# Mutating a minibinder against a GNAT family acetyltransferase

The target was a GNAT family acetyltransferase from Gammaproteobacteria.

Target sequence: MSRTTIITDWRTHKTDLSNIRTRVFIEEQAVPEADEWDEYDSDAIHFLVQESNVNAIGCARLLTESNPQGGYLYHIGRVAVLREFRAQGIGHQLMLFIINYCLSTAPDRKIYLHAQTTRRSFYEQLGFCARGSEFMDAGIPHITMWFEAGELQNG

Starting binder sequence: SLEDFEELIRLAQQGSYEEALEYLERLAEEGGNPVYEFLRRRLAQATSPEERAEVFELVAIAYQVEAQQ

In silico complex, binder last:
Amino acid sequence: MSRTTIITDWRTHKTDLSNIRTRVFIEEQAVPEADEWDEYDSDAIHFLVQESNVNAIGCARLLTESNPQGGYLYHIGRVAVLREFRAQGIGHQLMLFIINYCLSTAPDRKIYLHAQTTRRSFYEQLGFCARGSEFMDAGIPHITMWFEAGELQNG
Amino acid sequence: SLEDFEELIRLAQQGSYEEALEYLERLAEEGGNPVYEFLRRRLAQATSPEERAEVFELVAIAYQVEAQQ
């Protein structure tokens, strides 16, 4: 069975994207429906992981946000893999795809996410580093993490 | 370019990692896609077969990203 990650949008894949997010965040994690759906999906870049180009099994969202220090930031969120497909490296592959997209598209934009603290090590293995304090979101502790492994350290 | 990523994939499949590193060095020096410097750094730091396989995985992913742009 082949697995592919595709770059897509809300208009094209709303049914698949919303189904995955409902199953993972609303049903499994008990995220309130009003907190899961926001105004940003229609204009965001979305990623969908498909098995055999038919079955949608994972997703993520990428926002471009204004940077208070000038320019723009990339904000990765809504990262989900259906439960039956976990522990197969799919989330890792999806994140690598998104990181490559960000680097190739806008190399000067910093990349960040709000990680549930229980997922911190997953993102650390991908080159993200935690900055700042924990905060609560929907009753779950989170921490802001920034991608730093792709930056040159020979400054 | 897609052709550059295809050549990198071919070299990795042949186990020609030193040649792949030299190719990445030339691509990174030419500029353009910052992914080349990211890949070059990762391959230069890889010291085990497992680490090298990870870099090849990144090359294949970069190919797939490029193909969709």
């Amino acid at each position: 069975m082949s697995r592919t990650t595709i770059i897509t949008d809300w208009r094209t894949h709303k049914t698949d994207l919303s189904n995955i997010r409902t199953r993972v965040f609303i049903e499994e994690q008990a995220v309130p429906e009003a907190d899961e759906w926001d105004e940003y999906d229609s204009d965001a870049i979305h990623f969908l992981v498909q098995e055999s180009n038919v079955n949608a099994i994972g997703c993520a969202r990428l926002l471009t946000e204004s940077n208070p220090q000038g320019g723009y930031l990339y904000h990765i969120g809504r990262v989900a893999v259906l439960r039956e497909f976990r522990a197969q490296g799919i989330g890792h592959q999806l994140m690598l795809f998104i990181i490559n997209y960000c680097l190739s598209t806008a190399p000067d934009r910093k990349i960040y996410l709000h990680a549930q603290t229980t997922r911190r090590s997953f993102y650390e293995q991908l080159g993200f580093c935690a900055r700042g304090s924990e905060f609560m979101d929907a009753g779950i502790p989170h921490i802001t993490m920034w991608f730093e492994a792709g930056e040159l350290q020979n400054g | 370019s897609l052709e550059d990523f295809e050549e990198l994939i071919r070299l990795a499949q042949q186990g020609s990692y030193e040649e792949a590193l030299e190719y990445l060095e030339r691509l990174a020096e030419e500029g353009g896609n910052p992914v080349y410097e990211f890949l070059r750094r990762r391959l230069a730091q890889a010291t085990s077969p497992e680490e090298r396989a990870e870099v090849f995985e990144l090359v294949a992913i970069a190919y797939q990203v490029e193909a969709q742009q």

Nothing was measured in a laboratory: all structures and effects on binding were computed predictions.

1. Phe38Arg in binder helix 3 and Ile61Leu in helix 4 together sharply decreased predicted affinity relative to the starting design, which remained the reference. Phe38 had packed against target Leu103, Phe147 and Gly150, and Ile61 against target Leu96, Phe97 and Asn100. The variant could not be placed reliably. A charge in that hydrophobic patch was a plausible cause, though neither mutation was isolated.

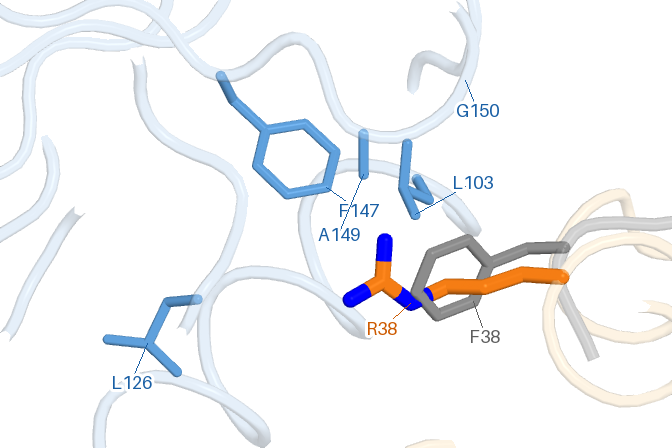
Phe38Arg near target Leu103, Phe147 and Gly150, with the old side chain gray, the new one orange and target residues blue. Here and below, any dashes link polar atoms that lie close in one sampled model; the description keeps to bonds found in a majority of the models.

2. With Val65Asn and Gln68Lys in helix 4, predicted binding was essentially unchanged, and the reference stayed. In a shifted pose, Asn65 kept valine's contact with target Tyr101 and exchanged those with Phe97 and Asn100 for a hydrogen bond to Ser104. Lys68 lost glutamine's hydrogen bonds to the target backbone at Thr5 and Ile7. Gains and losses may have cancelled.

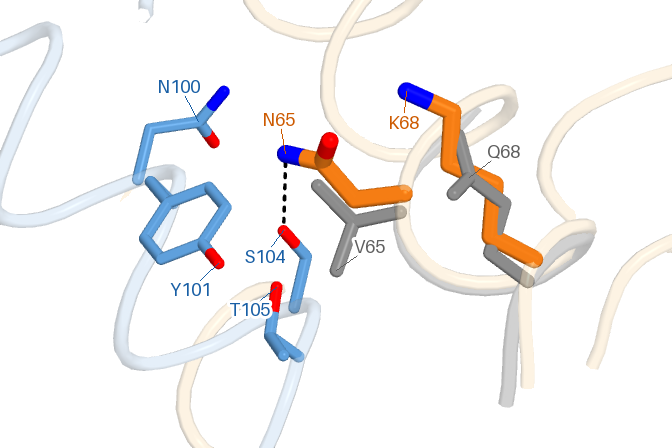
Val65Asn and Gln68Lys with target Asn100, Tyr101, Ser104 and Thr105, the old binder overlaid on the new pose.

3. Ile61His improved predicted binding and entered the reference. Histidine retained only target Phe97 among isoleucine's partners, but the binder shifted, bringing its Asn33, Pro34 and Phe38 against target Pro107, Leu103 and Leu96, respectively. A flat, polar ring may have suited the spot between aromatic Phe97 and polar Asn100 while letting helix 3 settle more closely.

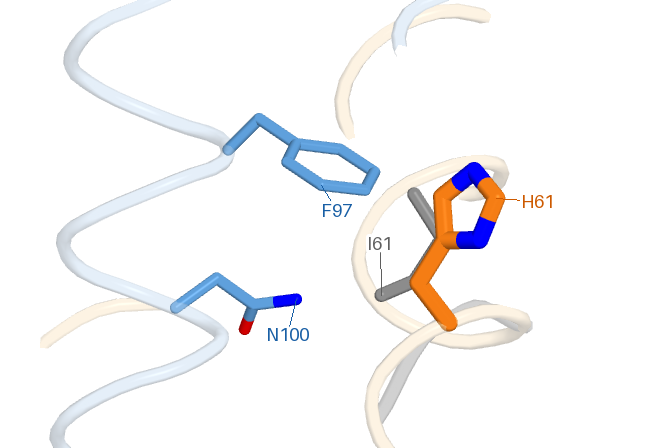
Ile61His beside target Phe97 and Asn100, the old binder overlaid on the new pose.

4. Glu54His, in helix 4, was predicted to destabilize the complex severely and was dropped. Glutamate had formed a hydrogen bond with target Gln93, whereas the variant had no dependable pose. Histidine perhaps could not reproduce that bond's geometry.

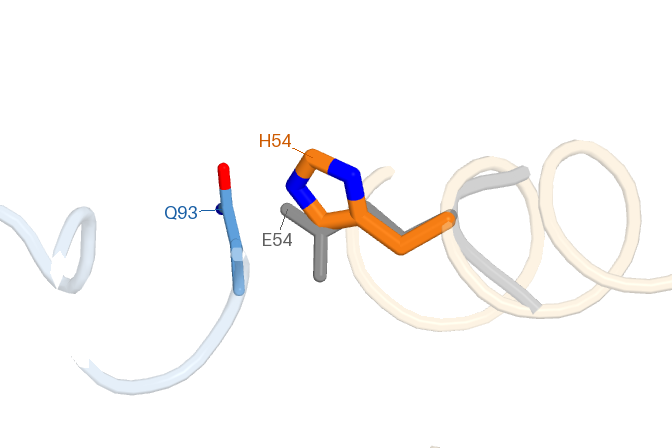
Glu54His near target Gln93, the variant overlaid on the earlier pose.

5. Val35Gly, in helix 3, gave a far poorer predicted binder and was discarded. Valine had rested on target Leu103, and without it no clear binding mode emerged. Glycine offers no side chain for packing and tends to loosen helices, and either effect could have contributed.

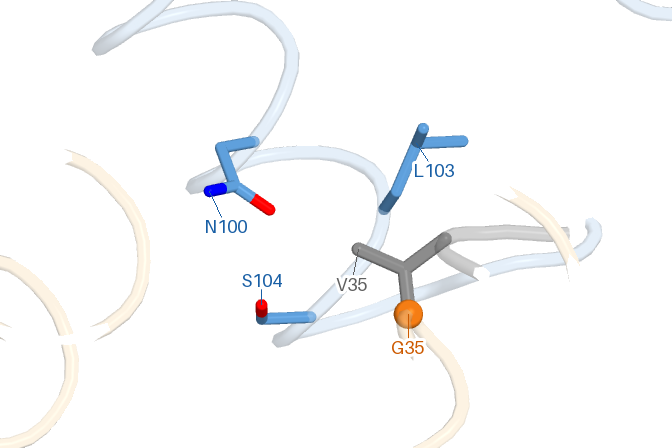
Val35Gly with target Asn100, Leu103 and Ser104.

6. His61Ala greatly reduced predicted binding, so histidine stayed. Its ring had lain against target Phe97, and the alanine variant's placement was uncertain. A methyl group was probably too small to fill that space.

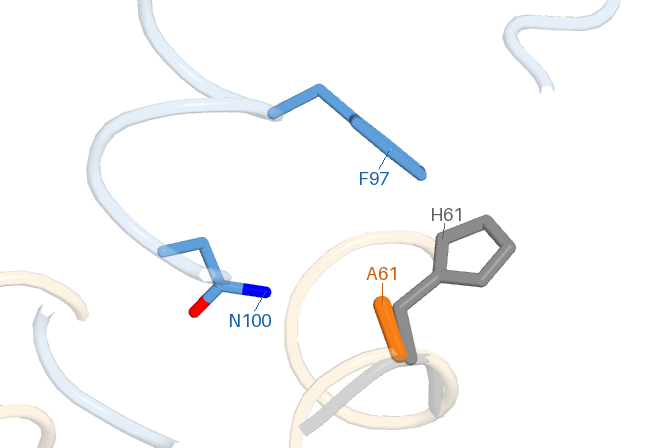
His61Ala near target Phe97 and Asn100, the variant overlaid on the earlier pose.

7. Phe38Leu was expected to reduce affinity substantially and was not kept. Phenylalanine had nestled among target Leu96, Ile99, Asn100, Leu103 and Phe147, while leucine yielded no trustworthy pose. Since leucine is also hydrophobic, the site apparently needed the ring's size and shape.

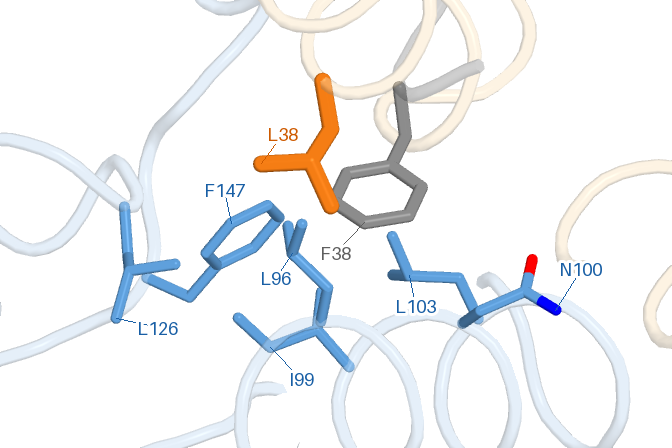
Phe38Leu among target Leu96, Ile99, Leu103 and Phe147.

8. Val65Ile increased predicted affinity and was carried forward. Isoleucine touched the same target residues as valine: Tyr101, Ser104 and Thr105. Its extra carbon may have filled the space more snugly, and its greater helix propensity may also have helped.

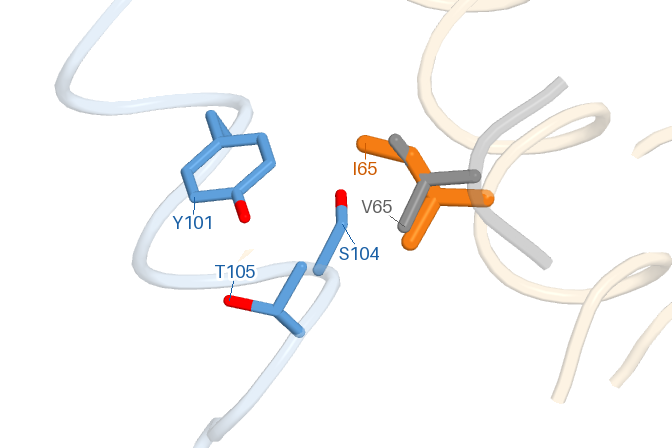
Val65Ile beside target Tyr101, Ser104 and Thr105.

9. Asn33Val, in the loop before helix 3, and Val35Met together reduced predicted binding, and neither was retained. Asn33 had hydrogen-bonded to the backbone of target Leu103 and touched Pro107, but Val33 made no lasting contact. Met35 reached target Asn100 and Ser104 as well as Leu103, while binder Pro34 lost its packing. The losses around the loop may have outweighed methionine's reach.

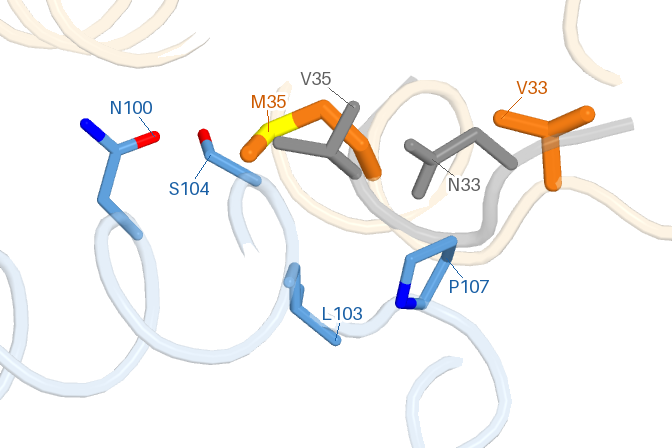
Asn33Val and Val35Met with target Asn100, Leu103, Ser104 and Pro107.

10. Glu54Phe caused a large decrease in predicted affinity, leaving the reference in place. Glutamate only grazed target Gln93 in this reference, and phenylalanine instead met target His92 and Gln125 in a different pose. The ring possibly could not be accommodated among its neighbors in the previous arrangement.

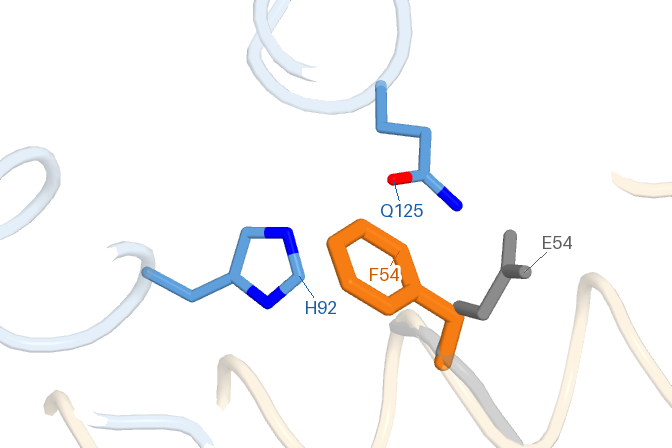
Glu54Phe with target His92 and Gln125, the old binder overlaid on the new pose.

11. Leu39His, in helix 3, was predicted to stabilize the complex and joined the reference. Leucine had merely brushed target Asn100, whereas histidine formed a hydrogen bond with it. Giving this polar residue a partner likely explained the gain, despite lost packing between binder Asn33 and target Pro107.

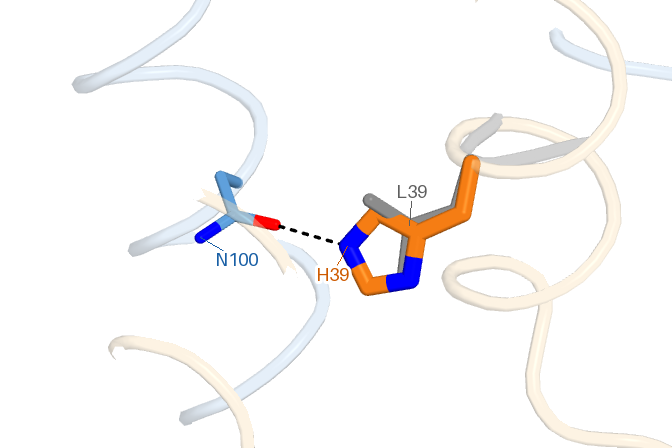
Leu39His beside target Asn100.

12. Pro34Val in helix 3 and Ala62His in helix 4 made a much poorer predicted binder, which was set aside. Pro34 had contacted target Leu103 and Pro107, and Ala62 had lightly touched target Asn100 and Ser104. The variant found no convincing pose. Losing a proline suited to the helix start, crowding the interface with histidine, or both could have been responsible.

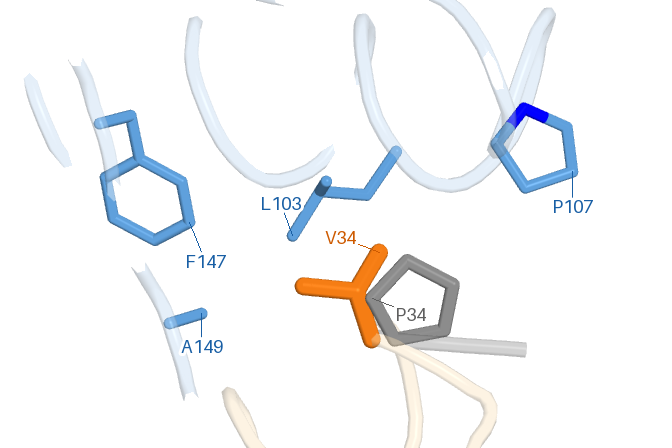
Pro34Val near target Leu103 and Pro107, the variant overlaid on the earlier pose.

13. Arg40Tyr, in helix 3, decreased predicted affinity and was not adopted. Neither side chain consistently touched the target, and binder Arg41 and Leu58 gained contacts with target Leu152 and Phe97, respectively. The contacts did not explain this result.

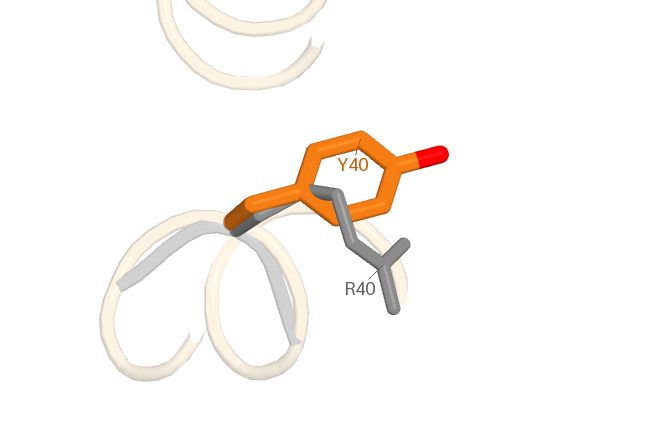
Arg40Tyr, with no target residue near enough to draw.

14. Glu25Asp in helix 2, combined with His61Val, was predicted to destabilize the complex strongly, so the reference stood. Position 25 had no stable target contact before or after. Val61 lost histidine's packing against target Phe97 and only skimmed Asn100, making it the likelier cause, although it was not tested alone.

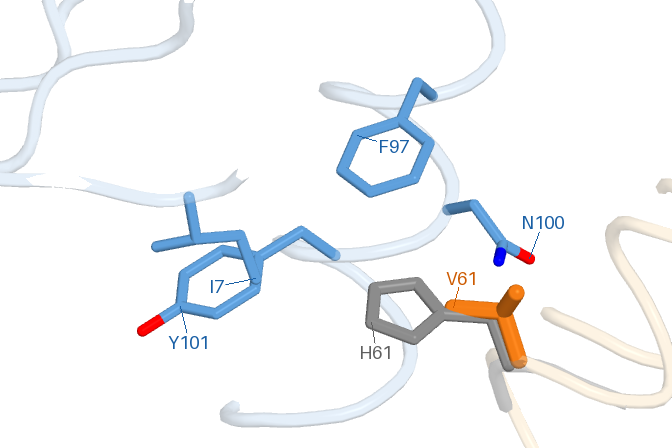
His61Val with target Ile7, Phe97, Asn100 and Tyr101.

15. With Arg41Val in helix 3 and His61Leu, predicted binding was reduced, and both were dropped. Val41 gained a contact with target Leu152 that arginine had lacked, and Leu61 still reached target Phe97, but binder Gln69 lost its hydrogen bond to the backbone of target Thr105. Leucine may have replaced histidine's bulk without its ring chemistry, though the two mutations' effects could not be separated.

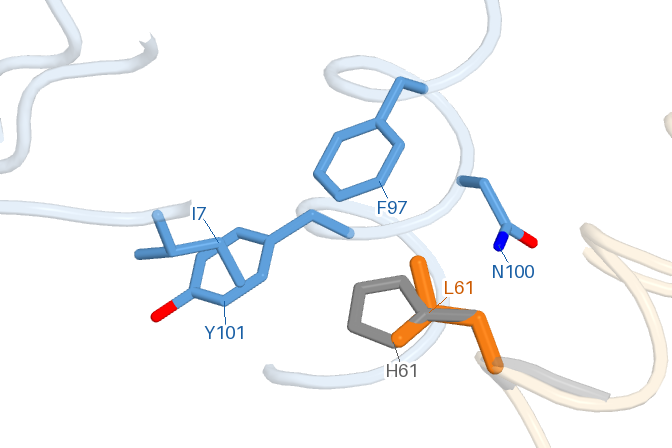
His61Leu with target Ile7, Phe97, Asn100 and Tyr101.

16. Arg42Leu in helix 3, paired with Glu54Phe, was expected to enhance affinity, and both entered the reference. Leu42 kept arginine's contact with target Leu96, while Phe54 traded a hydrogen bond to target Gln93 for packing against Gln93 and Leu96. Replacing the long, charged arginine may have created a hydrophobic setting that the ring lacked in trial 10. However, His39 had also arrived since then, and Arg42Leu was never tried alone.

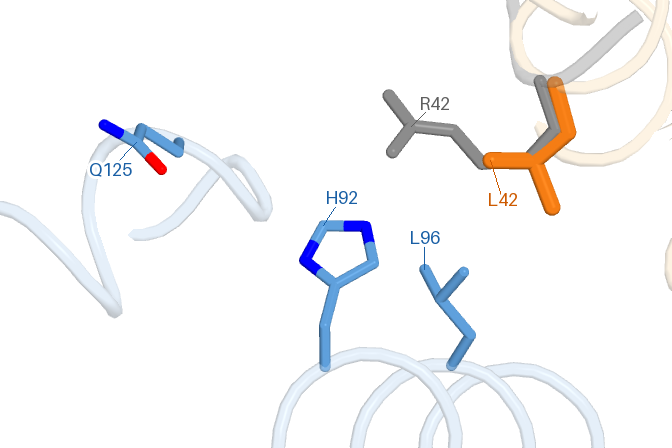
Arg42Leu near target His92, Leu96 and Gln125.

The design from trial 16 was the best overall and a far better predicted binder than the start. It carried Leu39His, Arg42Leu, Glu54Phe, Ile61His and Val65Ile.

Final binder sequence: SLEDFEELIRLAQQGSYEEALEYLERLAEEGGNPVYEFHRRLLAQATSPEERAFVFELVAHAYQIEAQQ

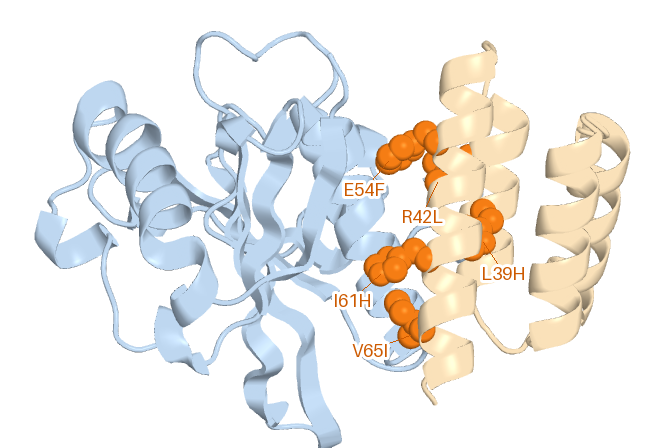
The final complex, with the target pale blue, the binder pale orange and side chains that differ from the start as orange spheres.

The predictions favored a binder that laid helices 3 and 4 along the target's helical stretch from Gln93 to Thr105. On helix 3, they favored an aromatic ring at 38 for the patch around target Leu96, Ile99, Leu103 and Phe147, with binder Asn33, Pro34 and Val35 covering target Leu103 and Pro107. Histidine at 39 supplied a hydrogen-bonding partner for target Asn100. On helix 4, they favored histidine at 61 against target Phe97 and Ile7, isoleucine at 65 against target Tyr101, and phenylalanine at 54 when Leu42 accompanied it around target Leu96. Binder Leu58 also packed centrally but was never varied.

The predictions argued against replacing the ring at 38, removing the side chain at 35, putting small side chains at 61, introducing tyrosine at 40, or making 54 aromatic on its own. Added contacts were an unreliable guide, since several variants gained them while predicted affinity fell.